# Side-chain swaps in a nanobody against YhbY

Target, ribosome assembly RNA-binding protein YhbY: MSSLSPKEKRRLADSVQQEAPHVHVGKRGLCSEVLDEIDRQLEAREVIKVRILKSALQVENCDRKTLAKKLAEAVGAEILDIRGLTAVLYRKRRLYKR

Starting nanobody, numbered sequentially along the chain: EVQLLESGGGLVQPGGSLRLSCAASGRDISAQPMGWFRQAPGKGREFVATISREFGTAYYGDSVKGRFTISRDNSKNTAYLQMNSLRAEDTAVYYCAADLGSGLGKRRFEYSEYWGQGTQVTVSS

Modelled complex:
């Protein structure tokens, strides 16, 4: 669970507002390749913008808010913002244990 | 403390099927993602499949996609792996894993907090 305050969440969401989406989810839905890419981007950036194409909603048979929640759960991320067909996800990098 | 107990392994002919179970005991693990990994002798641990808790979102390693199906029964704290069209290269010790703190990507799951002892699957003619 995130301990981010509402102000911190807003600041993080704003930090990527001007960027192009880092990942698109389309007709492949939440397949392994898409989830792996999102996981990689979260580990690299912690905050990412995901574009949800209408074809993703069709293949997953759900609305955009539900799809964003499914995605966040699958990759262990928190949703910072959902706007139109864009979701901003956050996941703090995990410390490696050896 | 959480304990994971795998069952359902065994010897099977190529083309055959097995169903693995992973029963979690201790605290309620139905709130956690669960998954399966495997390890053949002399090789590293390979991702097989994971399933999320609430929505049941599953995903699979490329080598098993289309042949294996992961499912879960949250009321019994149990995950299942249905393995069909088994091949010799599926021979391995299969481990169940669970992570209490984060979601499952295959890279993140390799650092999971809880692992079972494993169950042997051998595919041989």
């Amino acid at each position: 669970m995130s301990s981010l305050s509402p102000k911190e969440k807003r600041r993080l969401a704003d930090s990527v507002q001007q960027e192009a989406p880092h990942v698109h989810v389309g007709k492949r839905g939440l397949c392994s390749e898409v989830l792996d890419e999102i996981d990689r981007q979260l580990e690299a950036r912690e905050v990412i913008k995901v574009r949800i194409l209408k074809s993703a909603l069709q293949v997953e048979n759900c609305d955009r808010k539900t799809l964003a929640k499914k995605l966040a759960e699958a990759v262990g991320a928190e949703i910072l913002d959902i706007r139109g067909l864009t979701a901003v996800l956050y996941r703090k990098r995990r410390l490696y244990k050896r | 403390e959480v304990q994971l107990l795998e069952s359902g392994g065994g010897l099977v002919q190529p083309g055959g099927s097995l169903r693995l179970s992973c029963a979690a005991s201790g605290r309620d693990i139905s709130a956690q993602p669960m998954g399966w990994f495997r390890q053949a002798p002399g090789k590293g641990r390979e991702f097989v499949a994971t399933i999320s808790r609430e929505f049941g979102t599953a995903y699979y390693g490329d080598s098993v996609k289309g042949r294996f199906t992961i499912s879960r029964d949250n009321s019994k704290n149990t995950a299942y792996l249905q393995m069909n069209s088994l091949r010799a290269e599926d021979t391995a010790v299969y481990y169940c894993a669970a992570d209490l703190g984060s979601g499952l990507g295959k890279r993140r799951f390799e650092y999971s907090e809880y692992w079972g002892q494993g169950t042997q699957v051998t595919v041989s003619s």

All structures and binding effects here are computed, not measured in a laboratory.

## Design 1: D99->N + G103->E

Predicted affinity for D99->N + G103->E stays about the same as for the starting reference. In CDR3, the neutral N99 gives up a salt bridge to target R94, and E103 finds no lasting partner. The pose shifts, costing binder R53 and L104 their backbone hydrogen bonds with target E73 and A74. Neither swap is kept.

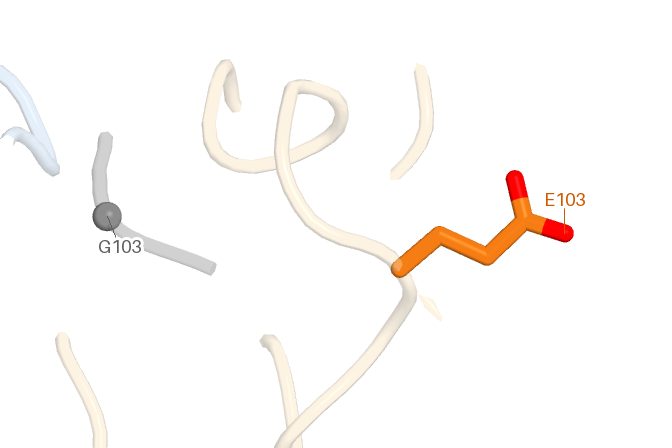
G103->E, with the old binder overlaid on the new pose: old residue gray, new orange, and the target, blue in close-ups, too distant to appear. Dashes in these pictures mark polar contacts in a single prediction; the discussion ignores those that don't recur across predictions.

## Design 2: F55->L

Relative to the reference, F55->L weakens the predicted association. In CDR2, F55 lies against target K69, K70 and E73 and forms a backbone hydrogen bond with E73. With leucine, the binder cannot be placed reliably. A flat ring probably covers the aliphatic stems of these helix residues better than a smaller, branched side chain.

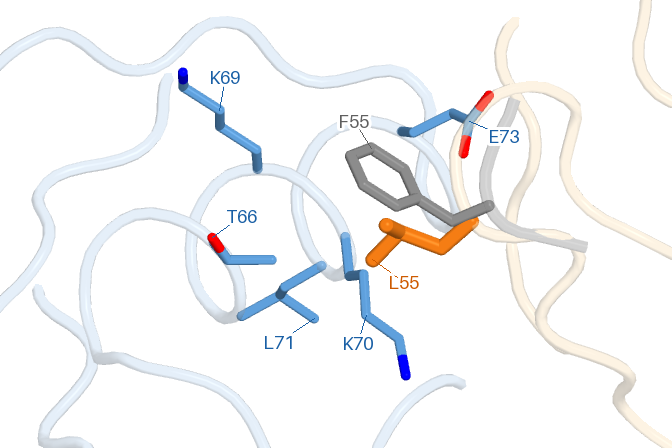
F55->L overlaid on the earlier pose, beside target K69, K70 and E73.

## Design 3: F55->Y + D99->A

The pair F55->Y + D99->A is predicted to outperform the reference. Y55 preserves the ring's contacts, while A99 loses the salt bridge to target R94. Binder E54 also no longer holds its negative charge near target E73, which may help. Neither swap can take sole credit, and both enter the new reference.

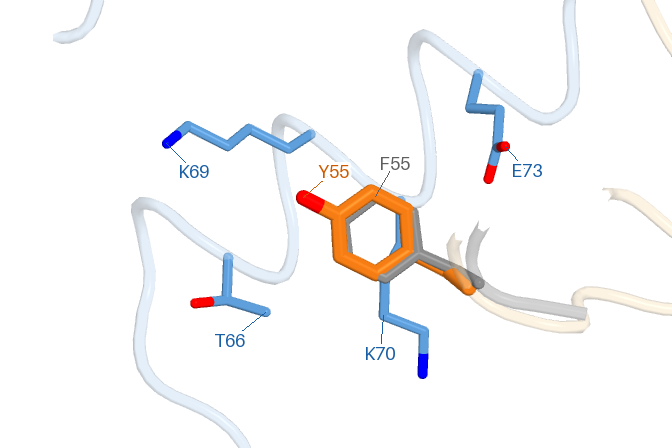
F55->Y beside target T66, K69, K70 and E73.

## Design 4: S52->H + S102->H

S52->H + S102->H leaves the nanobody a much weaker binder in the prediction. S52, in CDR2, nestles against target E73 and hydrogen-bonds to it, whereas S102, in CDR3, only grazes target G76. The variant's pose is uncertain. Either imidazole ring could be too bulky for a serine's place.

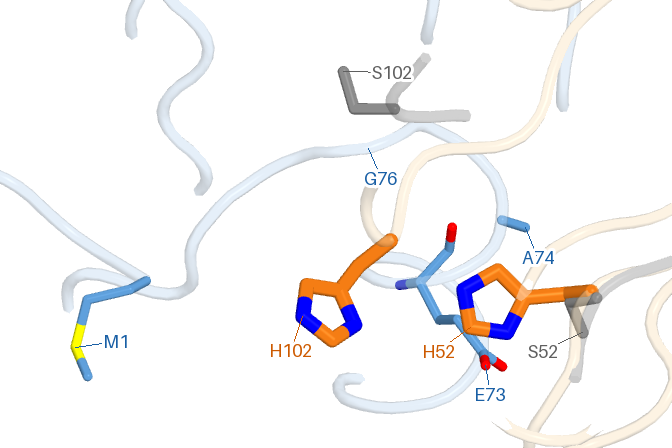
S52->H + S102->H overlaid on the earlier pose, near target E73, A74 and G76.

## Design 5: E54->Y

Computed affinity for E54->Y is essentially unchanged. This CDR2 position makes a backbone hydrogen bond with target E73 both before and after, which may explain its tolerance. Elsewhere, binder Y111 gains contact with target R94, and binder R107 pairs with target D39 but approaches the positive target R91. The reference keeps E54.

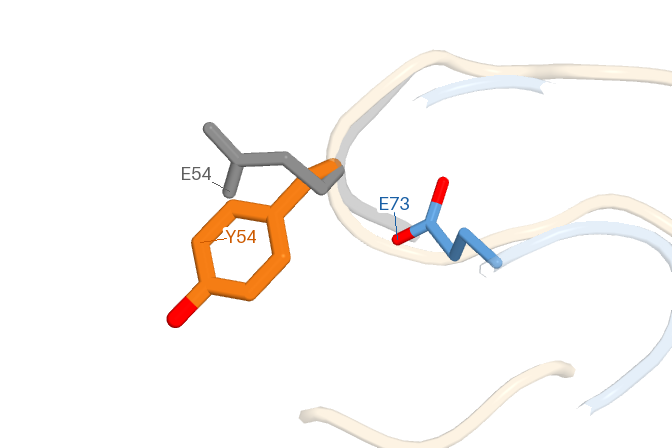
E54->Y next to target E73.

## Design 6: R107->S

Against the reference, R107->S loosens the modelled association. R107, in CDR3, has no persistent partner in the reference, and serine merely brushes target D39, so direct contacts explain little. Binder E54 again sits near target E73, and this repulsion may contribute. R107 stays.

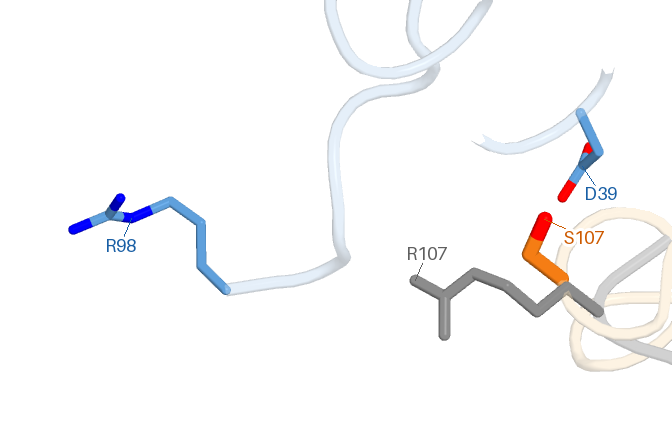
R107->S with target D39 and R98.

## Design 7: S52->R + T57->S

In predicted standing, S52->R + T57->S falls far below the reference, and no dependable pose emerges. Arginine could complement target E73 in charge, but may not fit where serine hydrogen-bonds. Also in CDR2, T57 rests on target A74, and serine lacks its methyl group. Either change could be responsible.

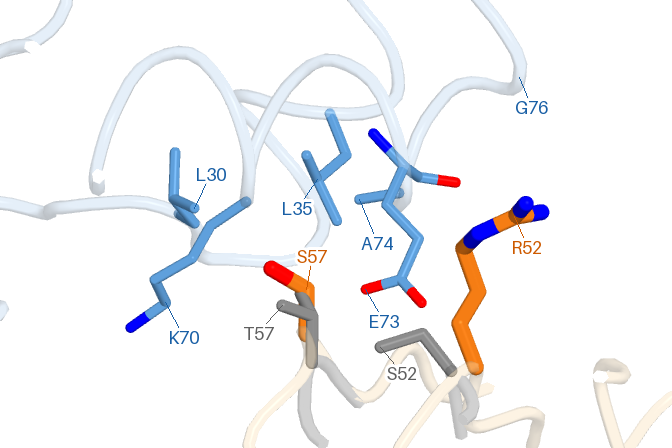
S52->R + T57->S overlaid on the earlier pose, near target L30, K70, E73 and A74.

## Design 8: R53->K + Y55->D

R53->K + Y55->D makes a much poorer predicted binder, with no settled placement. The CDR2 swap at 53 conserves charge at a position that only skims target E73. Removing the Y55 ring from target K69, K70 and E73 seems the likelier cause, though this pair cannot establish that.

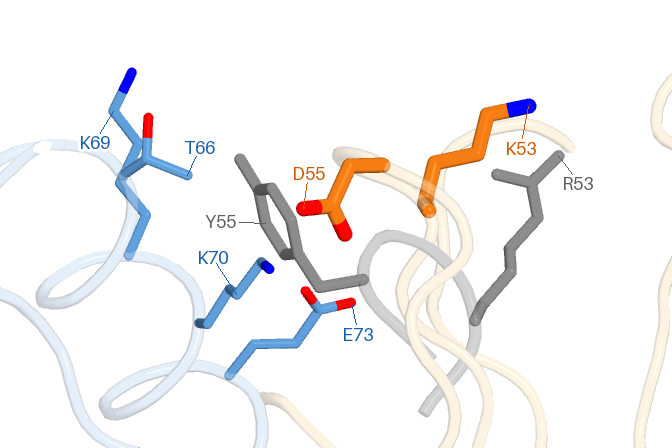
R53->K + Y55->D near target K69, K70 and E73.

## Design 9: A58->L

Predicted affinity for A58->L drops sharply. A58, in CDR2, lies at the fringe of target L30 and L35. Leucine suits those greasy neighbors chemically, yet the complex becomes poorly defined, perhaps because the larger side chain crowds the interface or disturbs the loop.

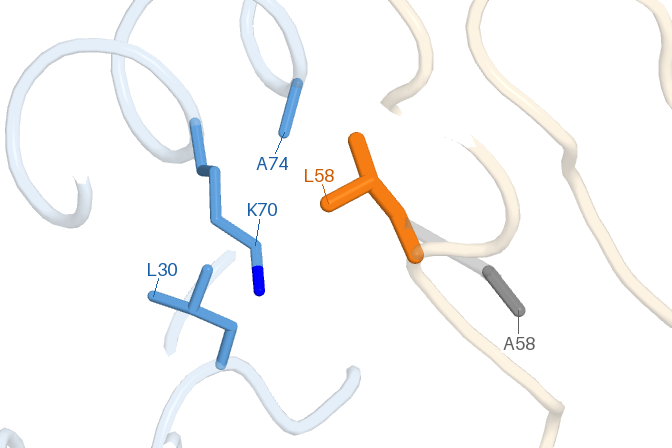
A58->L with target L30, K70 and A74.

## Design 10: T57->E

Compared with the reference, T57->E greatly weakens the computed association and leaves the pose in doubt. Threonine touches the methyl group of target A74. A longer, charged side chain would plausibly lose its surrounding water against this nonpolar spot with little in return.

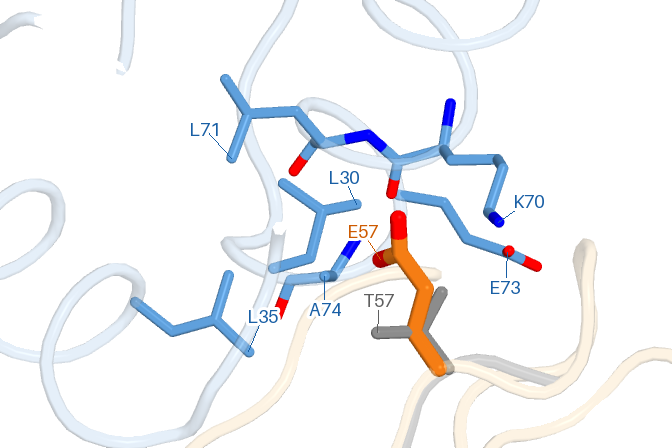
T57->E overlaid on the earlier pose, near target L30, L35, K70 and A74.

## Design 11: Y55->K

Y55->K is predicted to underperform the reference by a wide margin, without a trustworthy pose. Lysine lacks the ring's broad face and would bring positive charge toward target K69 and K70, apparently outweighing any attraction to target E73.

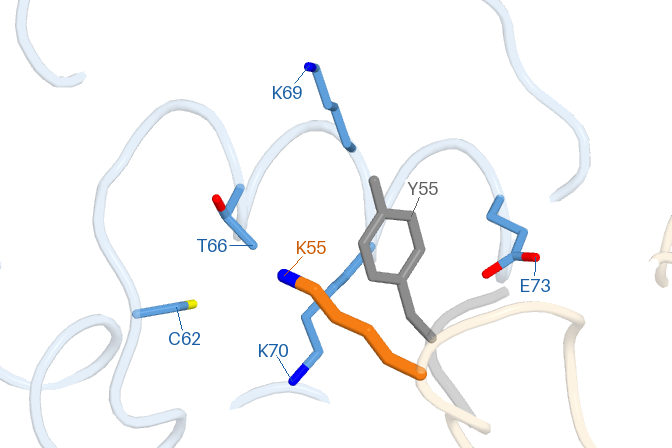
Y55->K overlaid on the earlier pose, beside target K69, K70 and E73.

## Design 12: S52->D

S52->D leaves a far weaker modelled binder, whose position is unresolved. The hydroxyl that hydrogen-bonds to target E73 becomes a carboxylate likely to repel it. Together with designs 4 and 7, this suggests a need for a small, neutral hydrogen-bond donor.

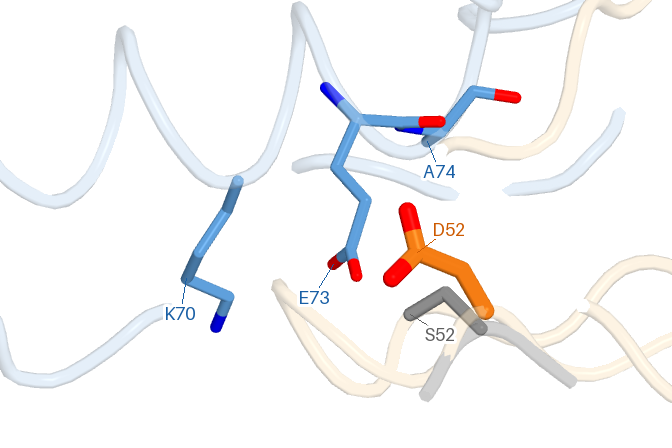
S52->D overlaid on the earlier pose, near target K70, E73 and A74.

## Design 13: Y55->D

Expected affinity for Y55->D alone falls steeply, so this swap would suffice to explain design 8. No reliable pose forms, although aspartate might attract target K69 and K70. With both charges faring badly here, the ring's surface appears to matter more than charge pairing.

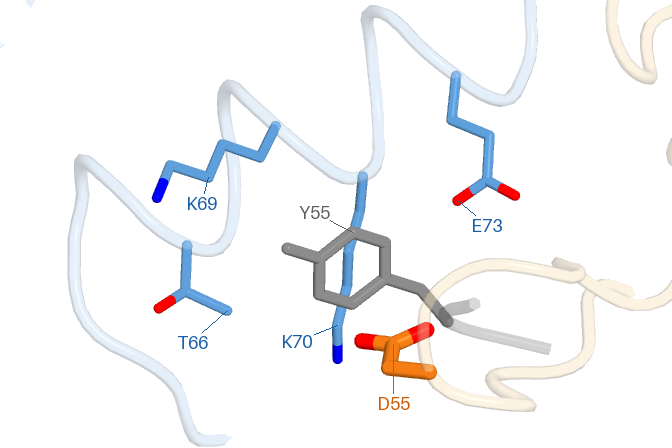
Y55->D beside target T66, K69, K70 and E73.

## Design 14: Y111->E

Relative to the reference, Y111->E reduces the predicted association. Y111, in CDR3, leans on target Y96. Glutamate cannot reproduce that aromatic contact, and the uncertain pose gives no evidence that the nearby target arginines compensate.

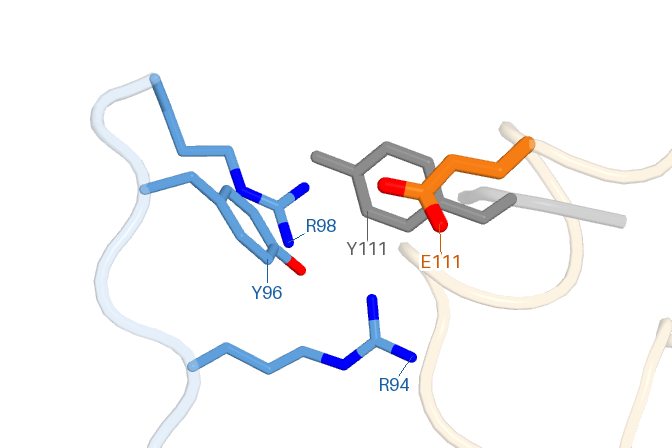
Y111->E overlaid on the earlier pose, near target R94, Y96 and R98.

## Design 15: R107->L + R108->Y

By prediction, R107->L + R108->Y trails the reference badly and has no well-defined pose. R107 lacks a stable contact, but R108 forms salt bridges with target D39 and E43, despite the positive target R91 and R94 nearby. Removing both CDR3 arginines may leave that acidic patch unpaired, though the swaps' effects cannot be separated.

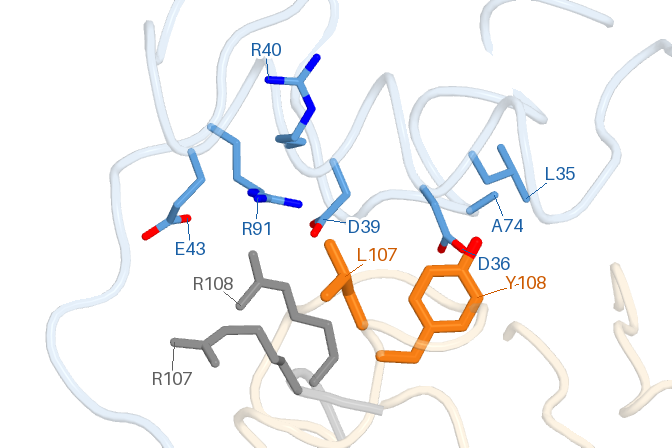
R107->L + R108->Y near target D36, D39, E43 and R91.

## Design 16: Y55->P

Y55->P yields a much weaker predicted binder that cannot be positioned with confidence. Proline removes the aromatic cover over target K69 and K70. It also constrains the backbone and lacks an amide hydrogen, potentially disrupting the hydrogen bond with target E73.

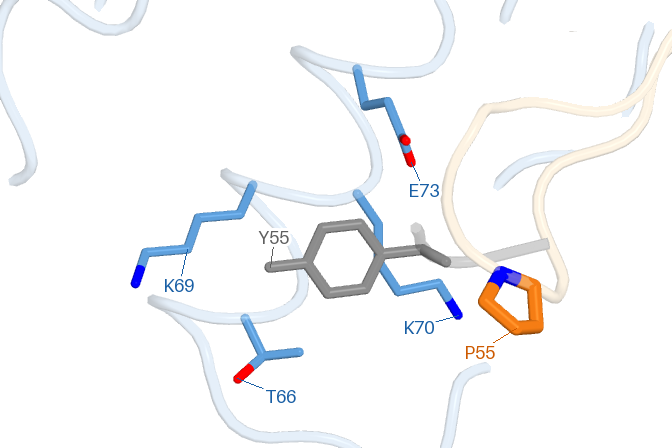
Y55->P overlaid on the earlier pose, beside target K69, K70 and E73.

## Design 17: T57->V

Predicted affinity for T57->V rises greatly. Valine keeps threonine's branched shape but replaces its hydroxyl with a methyl, extending contact from target A74 to L30 and K70. A compact hydrophobe seems to suit this site, consistent with the loss for glutamate. Binder L104 leaves target A74, giving up its backbone hydrogen bond, and settles against target L35 and D39. Binder R108 moves away from target R91, while binder E54 nears target E73 again. This becomes the reference.

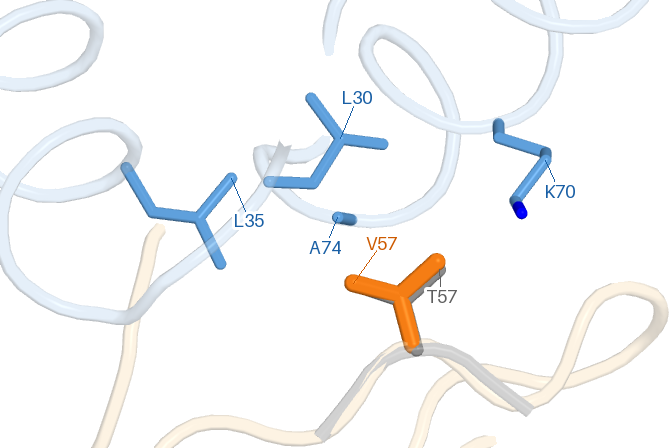
T57->V among target L30, L35, K70 and A74.

## Design 18: R108->L

Against the updated reference, R108->L strengthens the computed association. R108 now hydrogen-bonds to the backbone of target E73 and A74 instead of bridging to the acidic patch. Leucine makes no lasting contact, so the gain has no direct explanation. Unlike design 15, this variant retains R107, which here pairs with target D39 and E43. The swap is kept.

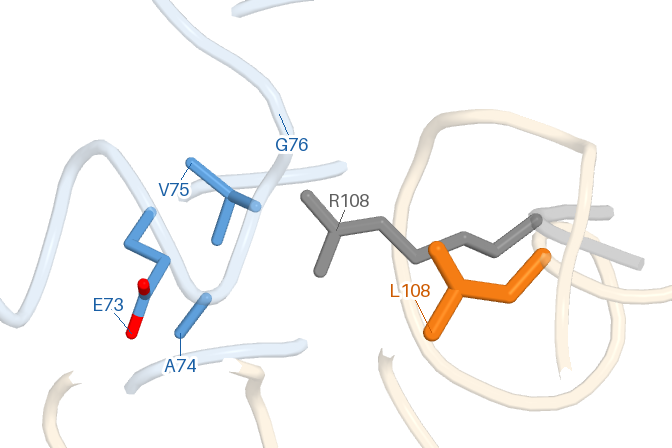
R108->L near target E73, A74, V75 and G76.

## What the predictions favor

Design 18 is the best overall, carrying F55->Y + T57->V + D99->A + R108->L. It has a confidently modelled interface and is predicted to bind far better than the start.

Final sequence: EVQLLESGGGLVQPGGSLRLSCAASGRDISAQPMGWFRQAPGKGREFVATISREYGVAYYGDSVKGRFTISRDNSKNTAYLQMNSLRAEDTAVYYCAAALGSGLGKRLFEYSEYWGQGTQVTVSS

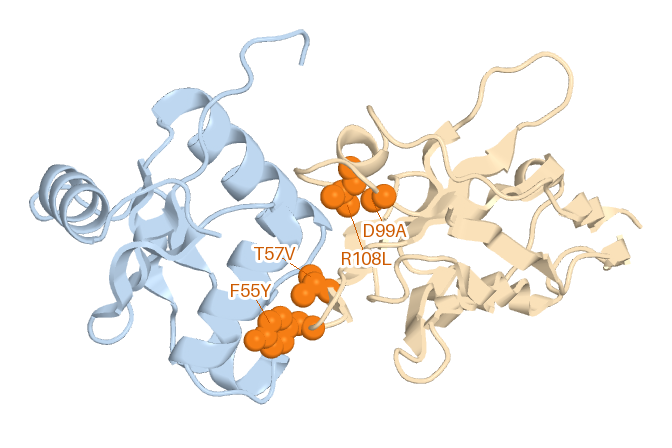
The final complex, with the target pale blue, the binder pale orange and side chains differing from the start as orange spheres.

The predictions favor a CDR2 fitted closely to the target helix bearing K69, K70, E73 and A74. That means a small hydrogen-bond donor at binder position 52, an aromatic ring at 55 and a compact hydrophobe at 57, the clearest single gain. Position 54 binds through its backbone and accepts glutamate or tyrosine.

Around this core, binder Y59 contacts target S32, L35 and D36, while framework Y60 hydrogen-bonds with target S32 and framework K65 pairs with target E33. In CDR3, L104 covers target L35 and D39, and E110 pairs with target R94. None of these supporting positions is tested by a swap. The models also favor keeping R107, facing target D39 and E43, and tyrosine over glutamate at 111, whereas the charges at 99 and 108 appear dispensable.

They disfavor acid and probably bulk at 52, leucine, charge or proline at 55, glutamate at 57, leucine at 58, and replacing both R107 and R108 at once.